The target is a tyrosine-specific protein phosphatase domain-containing protein from Halomonadaceae. Enzymes of this family remove phosphate from tyrosine using a conserved loop that holds a cysteine and an arginine.

Target sequence: MITSIEYTSRRDIERRPANADTVVLSIRGIDERSPRLAKGWTDVLSIQFDDVVPGEGFGCEEPMTLEDARTISGWIRQWASDRRQVKLVIHCNAGVSRSAAVALWAGASLNRPAQGVEGDGRDANPHVRSLLDRTAA

The binder is a small helical protein of 64 residues.

Starting design: SLEEYELRLRRMQRYMDDLLDEVEAYAREGGQEEKYNEFLEKYLFAKEKYDELYQEYQEAKRRQ

Predicted complex (target, then binder):
């Protein structure tokens, strides 16, 4: 069961000590190096896609795919149905676009507020949100 | 709309900031000149496109 939903930046999550009651979704761009996460989080899902909406970028970016969306939504639903109580923390680099879109989708799906450390969700990536909405079952 | 321009410009700015973070990281490490140049070239291309969109945005703003 997911008891809280938070989205934040890479810098913020790298500074945190790990928490055994918390699962982390770690989002980074295709060419970004892995973040330095503390050891001891209950689970970490790492996934790579760029912060872009198809047709709006520079041509070299790789947007989220439907497969990425299925992986994320499947992992979140698995923890939501688990009898263990966990906090969900989602990060990307800036903590305002990719992670916000996932957190807002999870909040809507689980009927829980999503809380942003770096922003209020106004900059959430609409392509990310749209793909996650398509994974509703 | 002006809001759509503003959201696009913010995403493009964040992407450029991410590229600069990689450029700075490779500069600090040294030894990977091809990666450094690759990210720098991506940044410079992205900045050119950002400036073009910014000018479109300013023209649209003036007409409203």
């Amino acid at each position: 069961m997911i008891t809280s939903i938070e989205y934040t930046s890479r810098r913020d999550i790298e500074r945190r000590p790990a928490n055994a009651d918390t699962v982390v979704l770690s989002i980074r761009g295709i060419d970004e190096r892995s973040p330095r996460l503390a050891k001891g989080w209950t689970d970490v899902l790492s996934i790579q896609f760029d912060d872009v909406v198809p047709g709006e970028g520079f041509g070299c970016e790789e947007p989220m795919t439907l497969e990425d969306a299925r992986t994320i939504s499947g992992w979140i639903r698995q923890w939501a149905s688990d009898r263990r109580q966990v906090k969900l923390v989602i990060h990307c680099n800036a903590g305002v676009s990719r992670s916000a879109a996932v957190a807002l989708w999870a909040g809507a799906s689980l009927n829980r507020p999503a809380q942003g450390v770096e922003g209020d969700g106004r900059d959430a990536n609409p392509h990310v949100r749209s793909l996650l909405d398509r994974t509703a079952a | 709309s002006l809001e759509e321009y503003e959201l696009r410009l913010r995403r493009m700015q964040r992407y450029m900031d991410d590229l600069l973070d990689e450029v700075e990281a490779y500069a600090r490490e040294g030894g990977q000149e091809e990666k450094y140049n690759e990210f720098l070239e991506k940044y410079l291309f992205a900045k050119e496109k950002y400036d073009e969109l910014y000018q479109e945005y300013q023209e649209a703003k003036r007409r409203q």

Every structure and every verdict on binding here comes from computation, not from an experiment.

The starting design lays two helices against a cluster of target loops. These loops are rich in acids (Asp31, Glu32, Asp50, Asp51, Glu56, Asp123), with a few arginines (Arg33, Arg98, Arg122) and an exposed aromatic, Phe58. Helix 1 of the binder brings arginines to the acids, and its Asp18 pairs with target Arg98. Helix 2 rests Phe45, Ala46 and Lys49 against Phe58, and its Lys42 pairs with Asp31. Each step below changes the best design so far.

**Step 1: positions 11 and 15**

What happens with p.Arg11Lys and p.Tyr15Ala together on helix 1? Arg11 touches target Val53 and forms a salt bridge with Glu56; Tyr15 lies against Phe58, Cys60 and Glu61.

Result: the pair is predicted to leave binding about unchanged, so neither mutation is kept. Lys11 now meets Asp51, and Ala15 keeps only Phe58. Lysine's retained positive charge may help offset the lost contacts, but the pair cannot be separated.

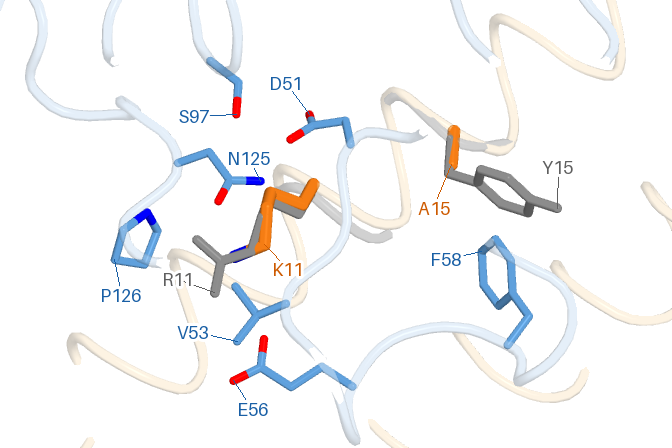
Binder mutations p.Arg11Lys and p.Tyr15Ala (old side chains gray, new ones orange) beside target residues, in blue, including Asp51, Glu56 and Phe58. Here and below, any dashes link polar atoms that lie close in one sampled model; the text follows the consensus of the predictions, so the two can differ.

**Step 2: positions 49 and 53**

Can helix 2 use p.Lys49Asn and p.Leu53Phe? Lys49 rests on target Phe58, while Leu53 has no lasting contact with the target.

Result: the pair is predicted to boost binding by a large margin, and both mutations are carried forward. Asn49 still meets Phe58, and binder Met16 and Tyr50 now reach it too, though Phe45 lets go. Phe53 itself gains no steady contact, so the contacts explain the gain only in part.

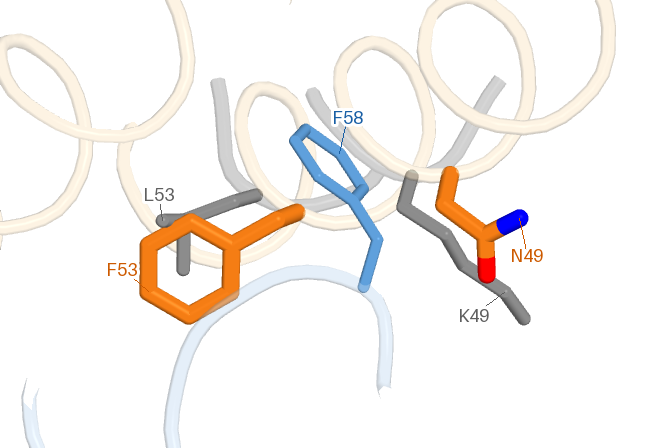
Binder mutations p.Lys49Asn and p.Leu53Phe near target Phe58.

**Step 3: position 12**

Does p.Met12Leu, a swap of one greasy side chain for another, suit helix 1? Met12 sits against target Phe58.

Result: the mutation is predicted to diminish binding, and Met12 stays. Leu12 still touches Phe58, and Phe45 returns to it while Met16 leaves. Binder Arg10 also comes near target Arg122, a like charge that may count against the variant.

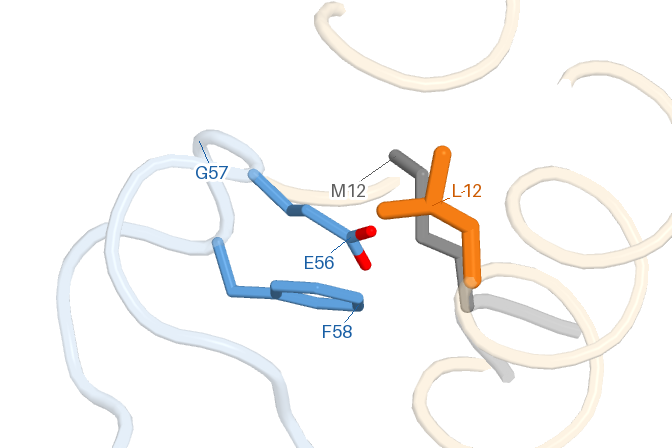
Binder mutation p.Met12Leu near target Glu56, Gly57 and Phe58.

**Step 4: position 11 again**

What if position 11 loses its side chain, through p.Arg11Gly? In the best design so far, Arg11 touches target Asp51 and holds a salt bridge with Glu56.

Result: this comes out far behind in the prediction, and Arg11 stays. The model does not place the variant reliably, so there are no new contacts to read. The likely cost is the positive charge, which glycine cannot supply.

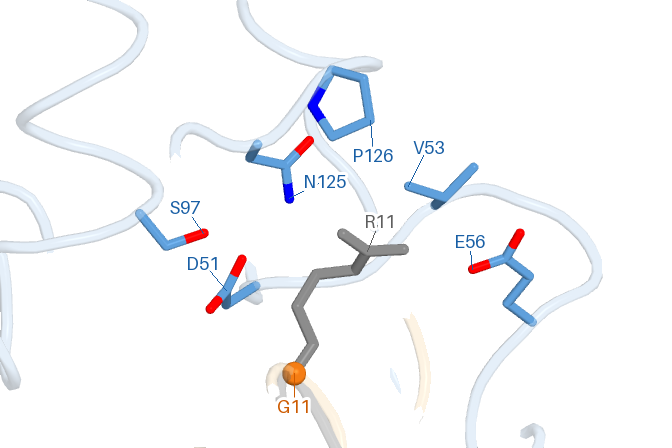
Binder mutation p.Arg11Gly, laid onto the earlier design's pose, with target residues including Asp51 and Glu56.

**Step 5: position 38**

How does a reversal of charge, p.Glu38Lys, fare on helix 2? Glu38 lies close to target Asp31, acid facing acid.

Result: the mutation is favored by the calculation, and Lys38 is carried forward. It forms a salt bridge with Asp31, so replacing a repulsion with an attraction is the probable reason. On helix 1, Arg14 also gains a salt bridge with Asp123.

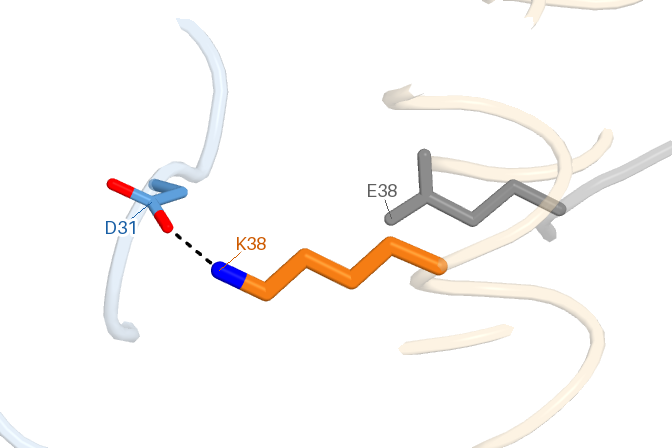
Binder mutation p.Glu38Lys near target Asp31.

**Step 6: positions 18 and 39**

Are p.Asp18Ser and p.Phe39Tyr tolerated together? Asp18 hydrogen-bonds to target Asn93 and forms a salt bridge with Arg98, although Glu32 and Asp51 are acids close by. Phe39 rests on Asp31 and Glu32.

Result: the pair is expected to hurt binding, and neither mutation is kept. Ser18 touches only Glu32, and Tyr39 only Asp31. Losing the charge that pairs with Arg98 is a plausible cause, but Tyr39 may share the blame.

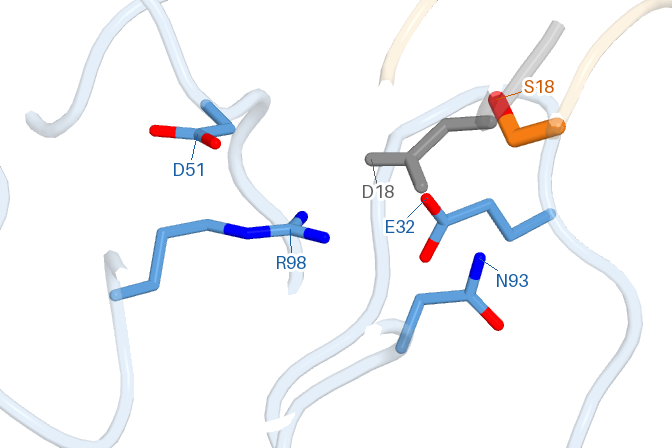
Binder mutation p.Asp18Ser near target Glu32, Asp51, Asn93 and Arg98.

**Step 7: positions 8 and 42**

Can p.Arg8His and p.Lys42Leu replace two basic side chains? Arg8 touches target Glu56 and hydrogen-bonds to its backbone; Lys42 makes only slight contact with Cys60.

Result: the pair is predicted to bind much worse, and both old residues stay. His8 still meets Glu56 and hydrogen-bonds to the backbone of Gly57, while Leu42 settles on Cys60. Less positive charge facing an acidic surface may be the problem, with the two mutations' shares unknown.

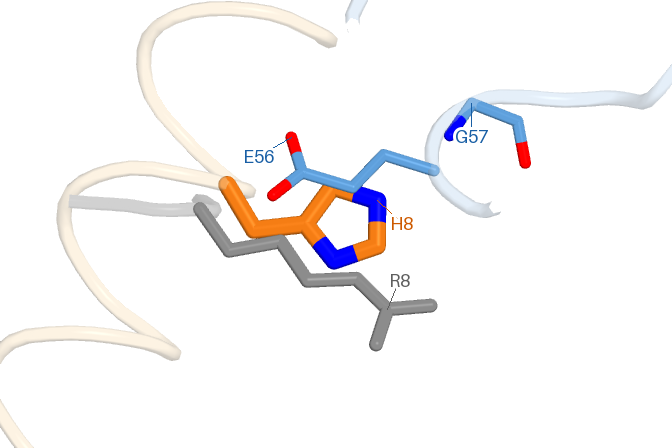
Binder mutation p.Arg8His near target Glu56 and Gly57.

**Step 8: an aromatic at position 11**

Could p.Arg11Phe trade charge for greasy contact? Arg11 now pairs with target Glu56 and touches Pro126.

Result: the mutation is strongly disfavored by the calculation, and Arg11 stays. Phe11 does find Asp51, Val52 and Val53, but it cannot replace the salt bridge with Glu56, which probably matters more.

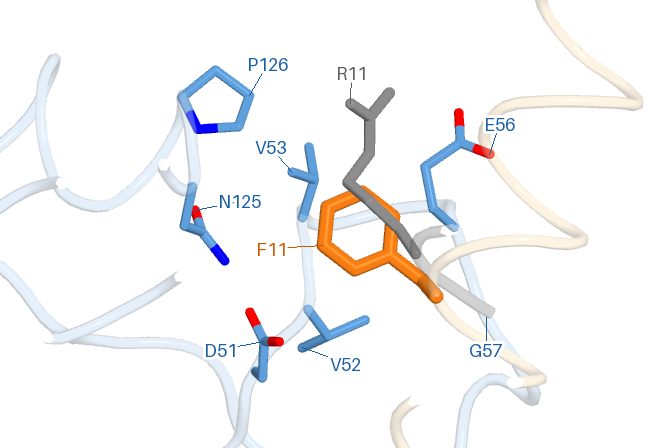
Binder mutation p.Arg11Phe near target residues including Asp51, Val53, Glu56 and Pro126.

**Step 9: position 25**

Does a larger side chain help near the end of helix 1, as in p.Ala25Tyr? Ala25 touches target Arg33.

Result: binding is predicted to stay about the same, and Ala25 remains for now. Tyr25 rests on the same Arg33, so its added size seems to bring little new.

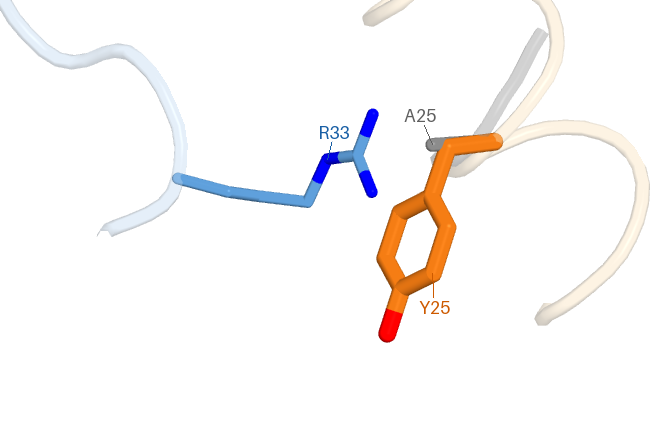
Binder mutation p.Ala25Tyr near target Arg33.

**Step 10: positions 39 and 45**

What do p.Phe39Trp and p.Phe45Pro do to helix 2? Phe39 lies against target Asp31 and Glu32, and Phe45 against Gly59.

Result: the pair comes out far behind in the prediction, and neither mutation is kept. Trp39 has no steady contact, while Pro45 touches Phe58. Proline tends to disrupt helices, which may be part of the cause, but the two effects are not separated.

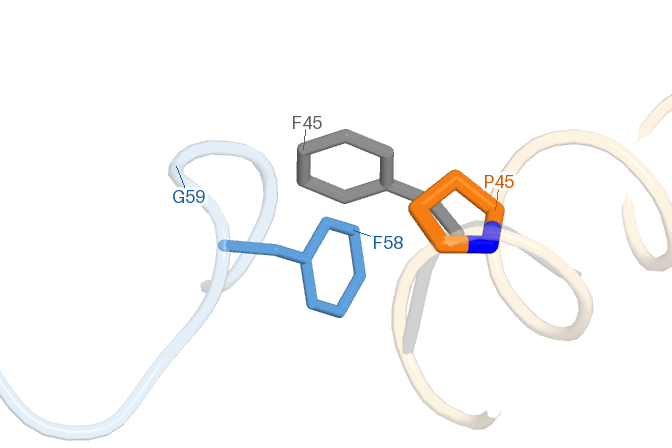
Binder mutation p.Phe45Pro near target Phe58 and Gly59.

**Step 11: positions 12 and 25**

What if p.Met12Gly joins p.Ala25Tyr? Met12 sits on target Phe58, and Ala25 on Arg33.

Result: the pair is predicted to bind better, and both mutations are carried forward. Gly12 all but leaves Phe58, yet Arg8 now reaches it and Asn49 hydrogen-bonds to its backbone. Since p.Ala25Tyr alone changes little in step 9, the gain probably depends on Gly12, whose small size may make room for its neighbors.

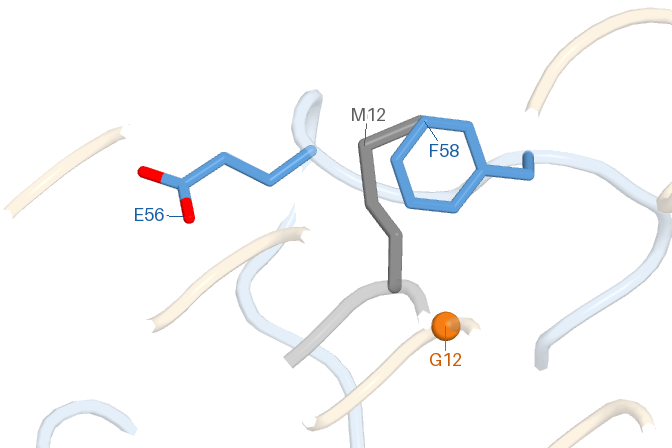
Binder mutation p.Met12Gly near target Glu56 and Phe58.

**Step 12: positions 41 and 46**

Do p.Glu41Asn and p.Ala46Thr matter on helix 2? Glu41 has no steady target contact; Ala46 touches Phe58.

Result: the calculation sees practically no difference, and neither mutation is kept. Asn41 remains without steady contact, and Thr46 adds Gly59 to Phe58, apparently too small a change to count.

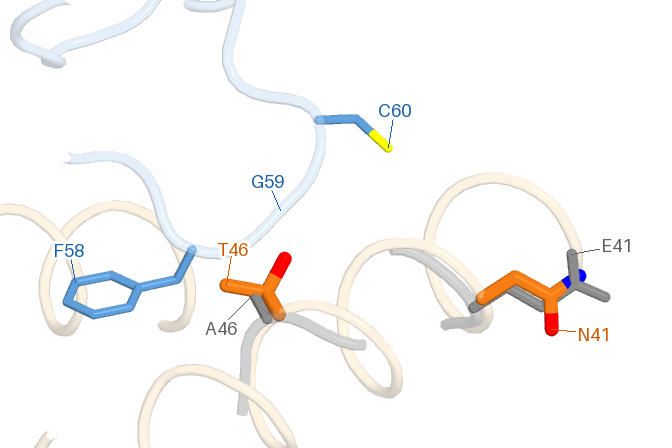
Binder mutations p.Ala46Thr and p.Glu41Asn near target Phe58, Gly59 and Cys60.

**Step 13: positions 8 and 18**

Can each residue give way to another of the same charge, through p.Arg8Lys and p.Asp18Glu? Arg8 touches target Glu56 and Phe58 and hydrogen-bonds to the backbone of Glu56. Asp18 bonds to Asn93 and pairs with Arg98.

Result: predicted binding holds level, and the old residues stay. Lys8 and Glu18 each lose a hydrogen bond, but Lys8 keeps its other contacts and Glu18 its salt bridge with Arg98. Preserved charge is the likely reason.

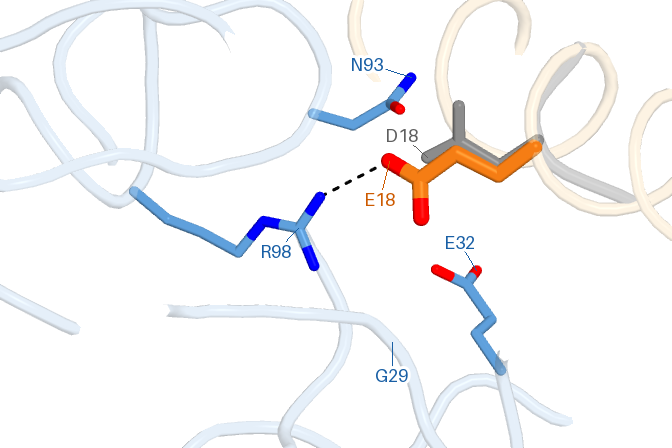
Binder mutation p.Asp18Glu near target Gly29, Glu32, Asn93 and Arg98.

**Step 14: position 53**

Does position 53 need an aromatic, or will p.Phe53Met do? Phe53 now rests on target Phe58.

Result: the mutation is predicted to diminish binding severely, and Phe53 stays. Met53 still touches Phe58, but Arg8 no longer does, even as it gains a salt bridge with Glu56. The loss of an aromatic partner for Phe58 may be what costs so much.

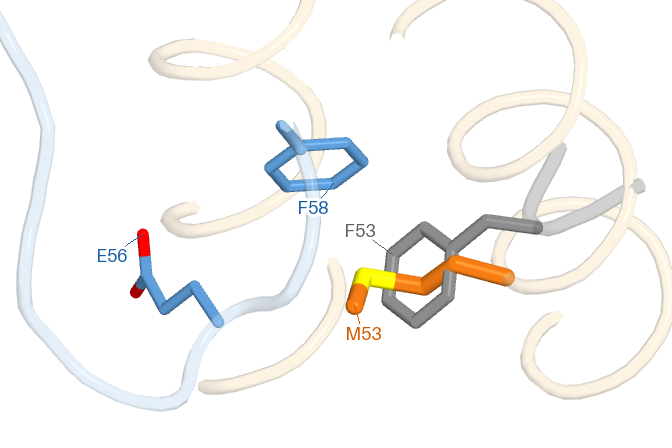
Binder mutation p.Phe53Met near target Glu56 and Phe58.

**Step 15: positions 11 and 46**

How does p.Arg11Phe fare on the newer design, alongside p.Ala46Thr? Arg11 touches target Asp51 and pairs with Glu56; Ala46 rests on Phe58.

Result: the pair is expected to hurt, and neither mutation is kept. Phe11 meets Asp51, Val53, Asn125 and Pro126, and Thr46 meets Phe58 and Gly59. The salt bridges from position 11 to Glu56 and from Arg14 to Asp123 are gone, a likely cost in lost charge pairing.

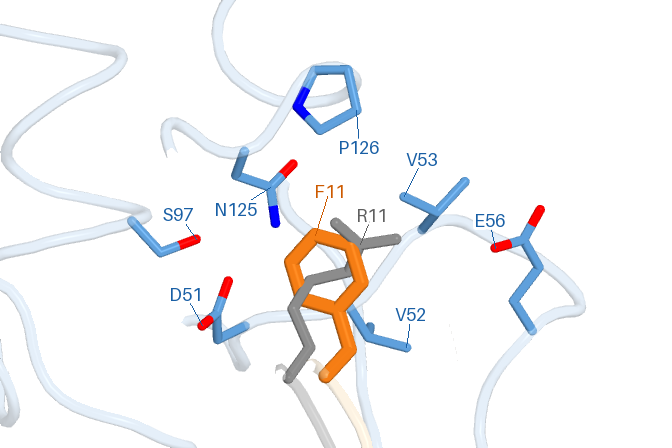
Binder mutation p.Arg11Phe near target residues including Asp51, Val53, Glu56 and Pro126.

**Step 16: position 46 alone**

What does p.Ala46Thr do by itself? Ala46 touches target Phe58.

Result: predicted binding is essentially unchanged, and Ala46 stays. Thr46 again meets Phe58 and Gly59. This suggests that the loss in step 15 comes mainly from Phe11.

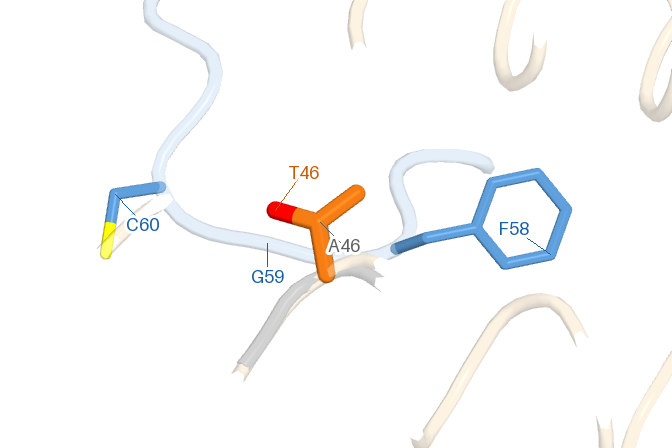
Binder mutation p.Ala46Thr near target Phe58, Gly59 and Cys60.

**The best design overall**

The best design is the one reached at step 11. It carries p.Met12Gly, p.Ala25Tyr, p.Glu38Lys, p.Lys49Asn and p.Leu53Phe, and is predicted to bind far better than the starting design.

Final design: SLEEYELRLRRGQRYMDDLLDEVEYYAREGGQEEKYNKFLEKYLFAKENYDEFYQEYQEAKRRQ

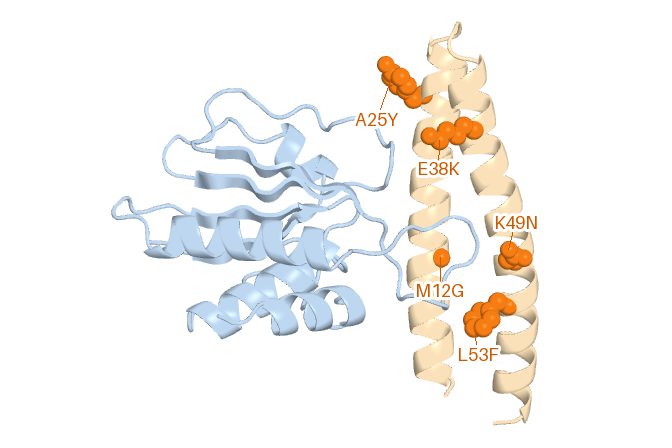
The whole final complex, target pale blue and binder pale orange, with the side chains that differ from the starting design as orange spheres.

**What this target wants from a binder**

The predictions favor positive charge against the acidic loops. Position 11 wants arginine, facing Asp51 and Glu56: glycine and phenylalanine both fall behind, while lysine holds level in its one test, alongside another mutation. Position 38 wants lysine, facing Asp31. Position 8 seems to accept arginine or lysine; histidine does badly, though only in a pair.

Position 18 is the exception, where an acid answers Arg98. Aspartate and glutamate look equivalent, and serine appears worse, again in a pair.

Around Phe58, position 53 wants phenylalanine rather than methionine. Glycine at position 12 appears useful with Tyr25 present, while leucine there, tried in an earlier design, is disfavored. Positions 25 and 46 tolerate change. The things to avoid are acids facing Asp31, uncharged side chains at position 11 and, more tentatively, proline within helix 2.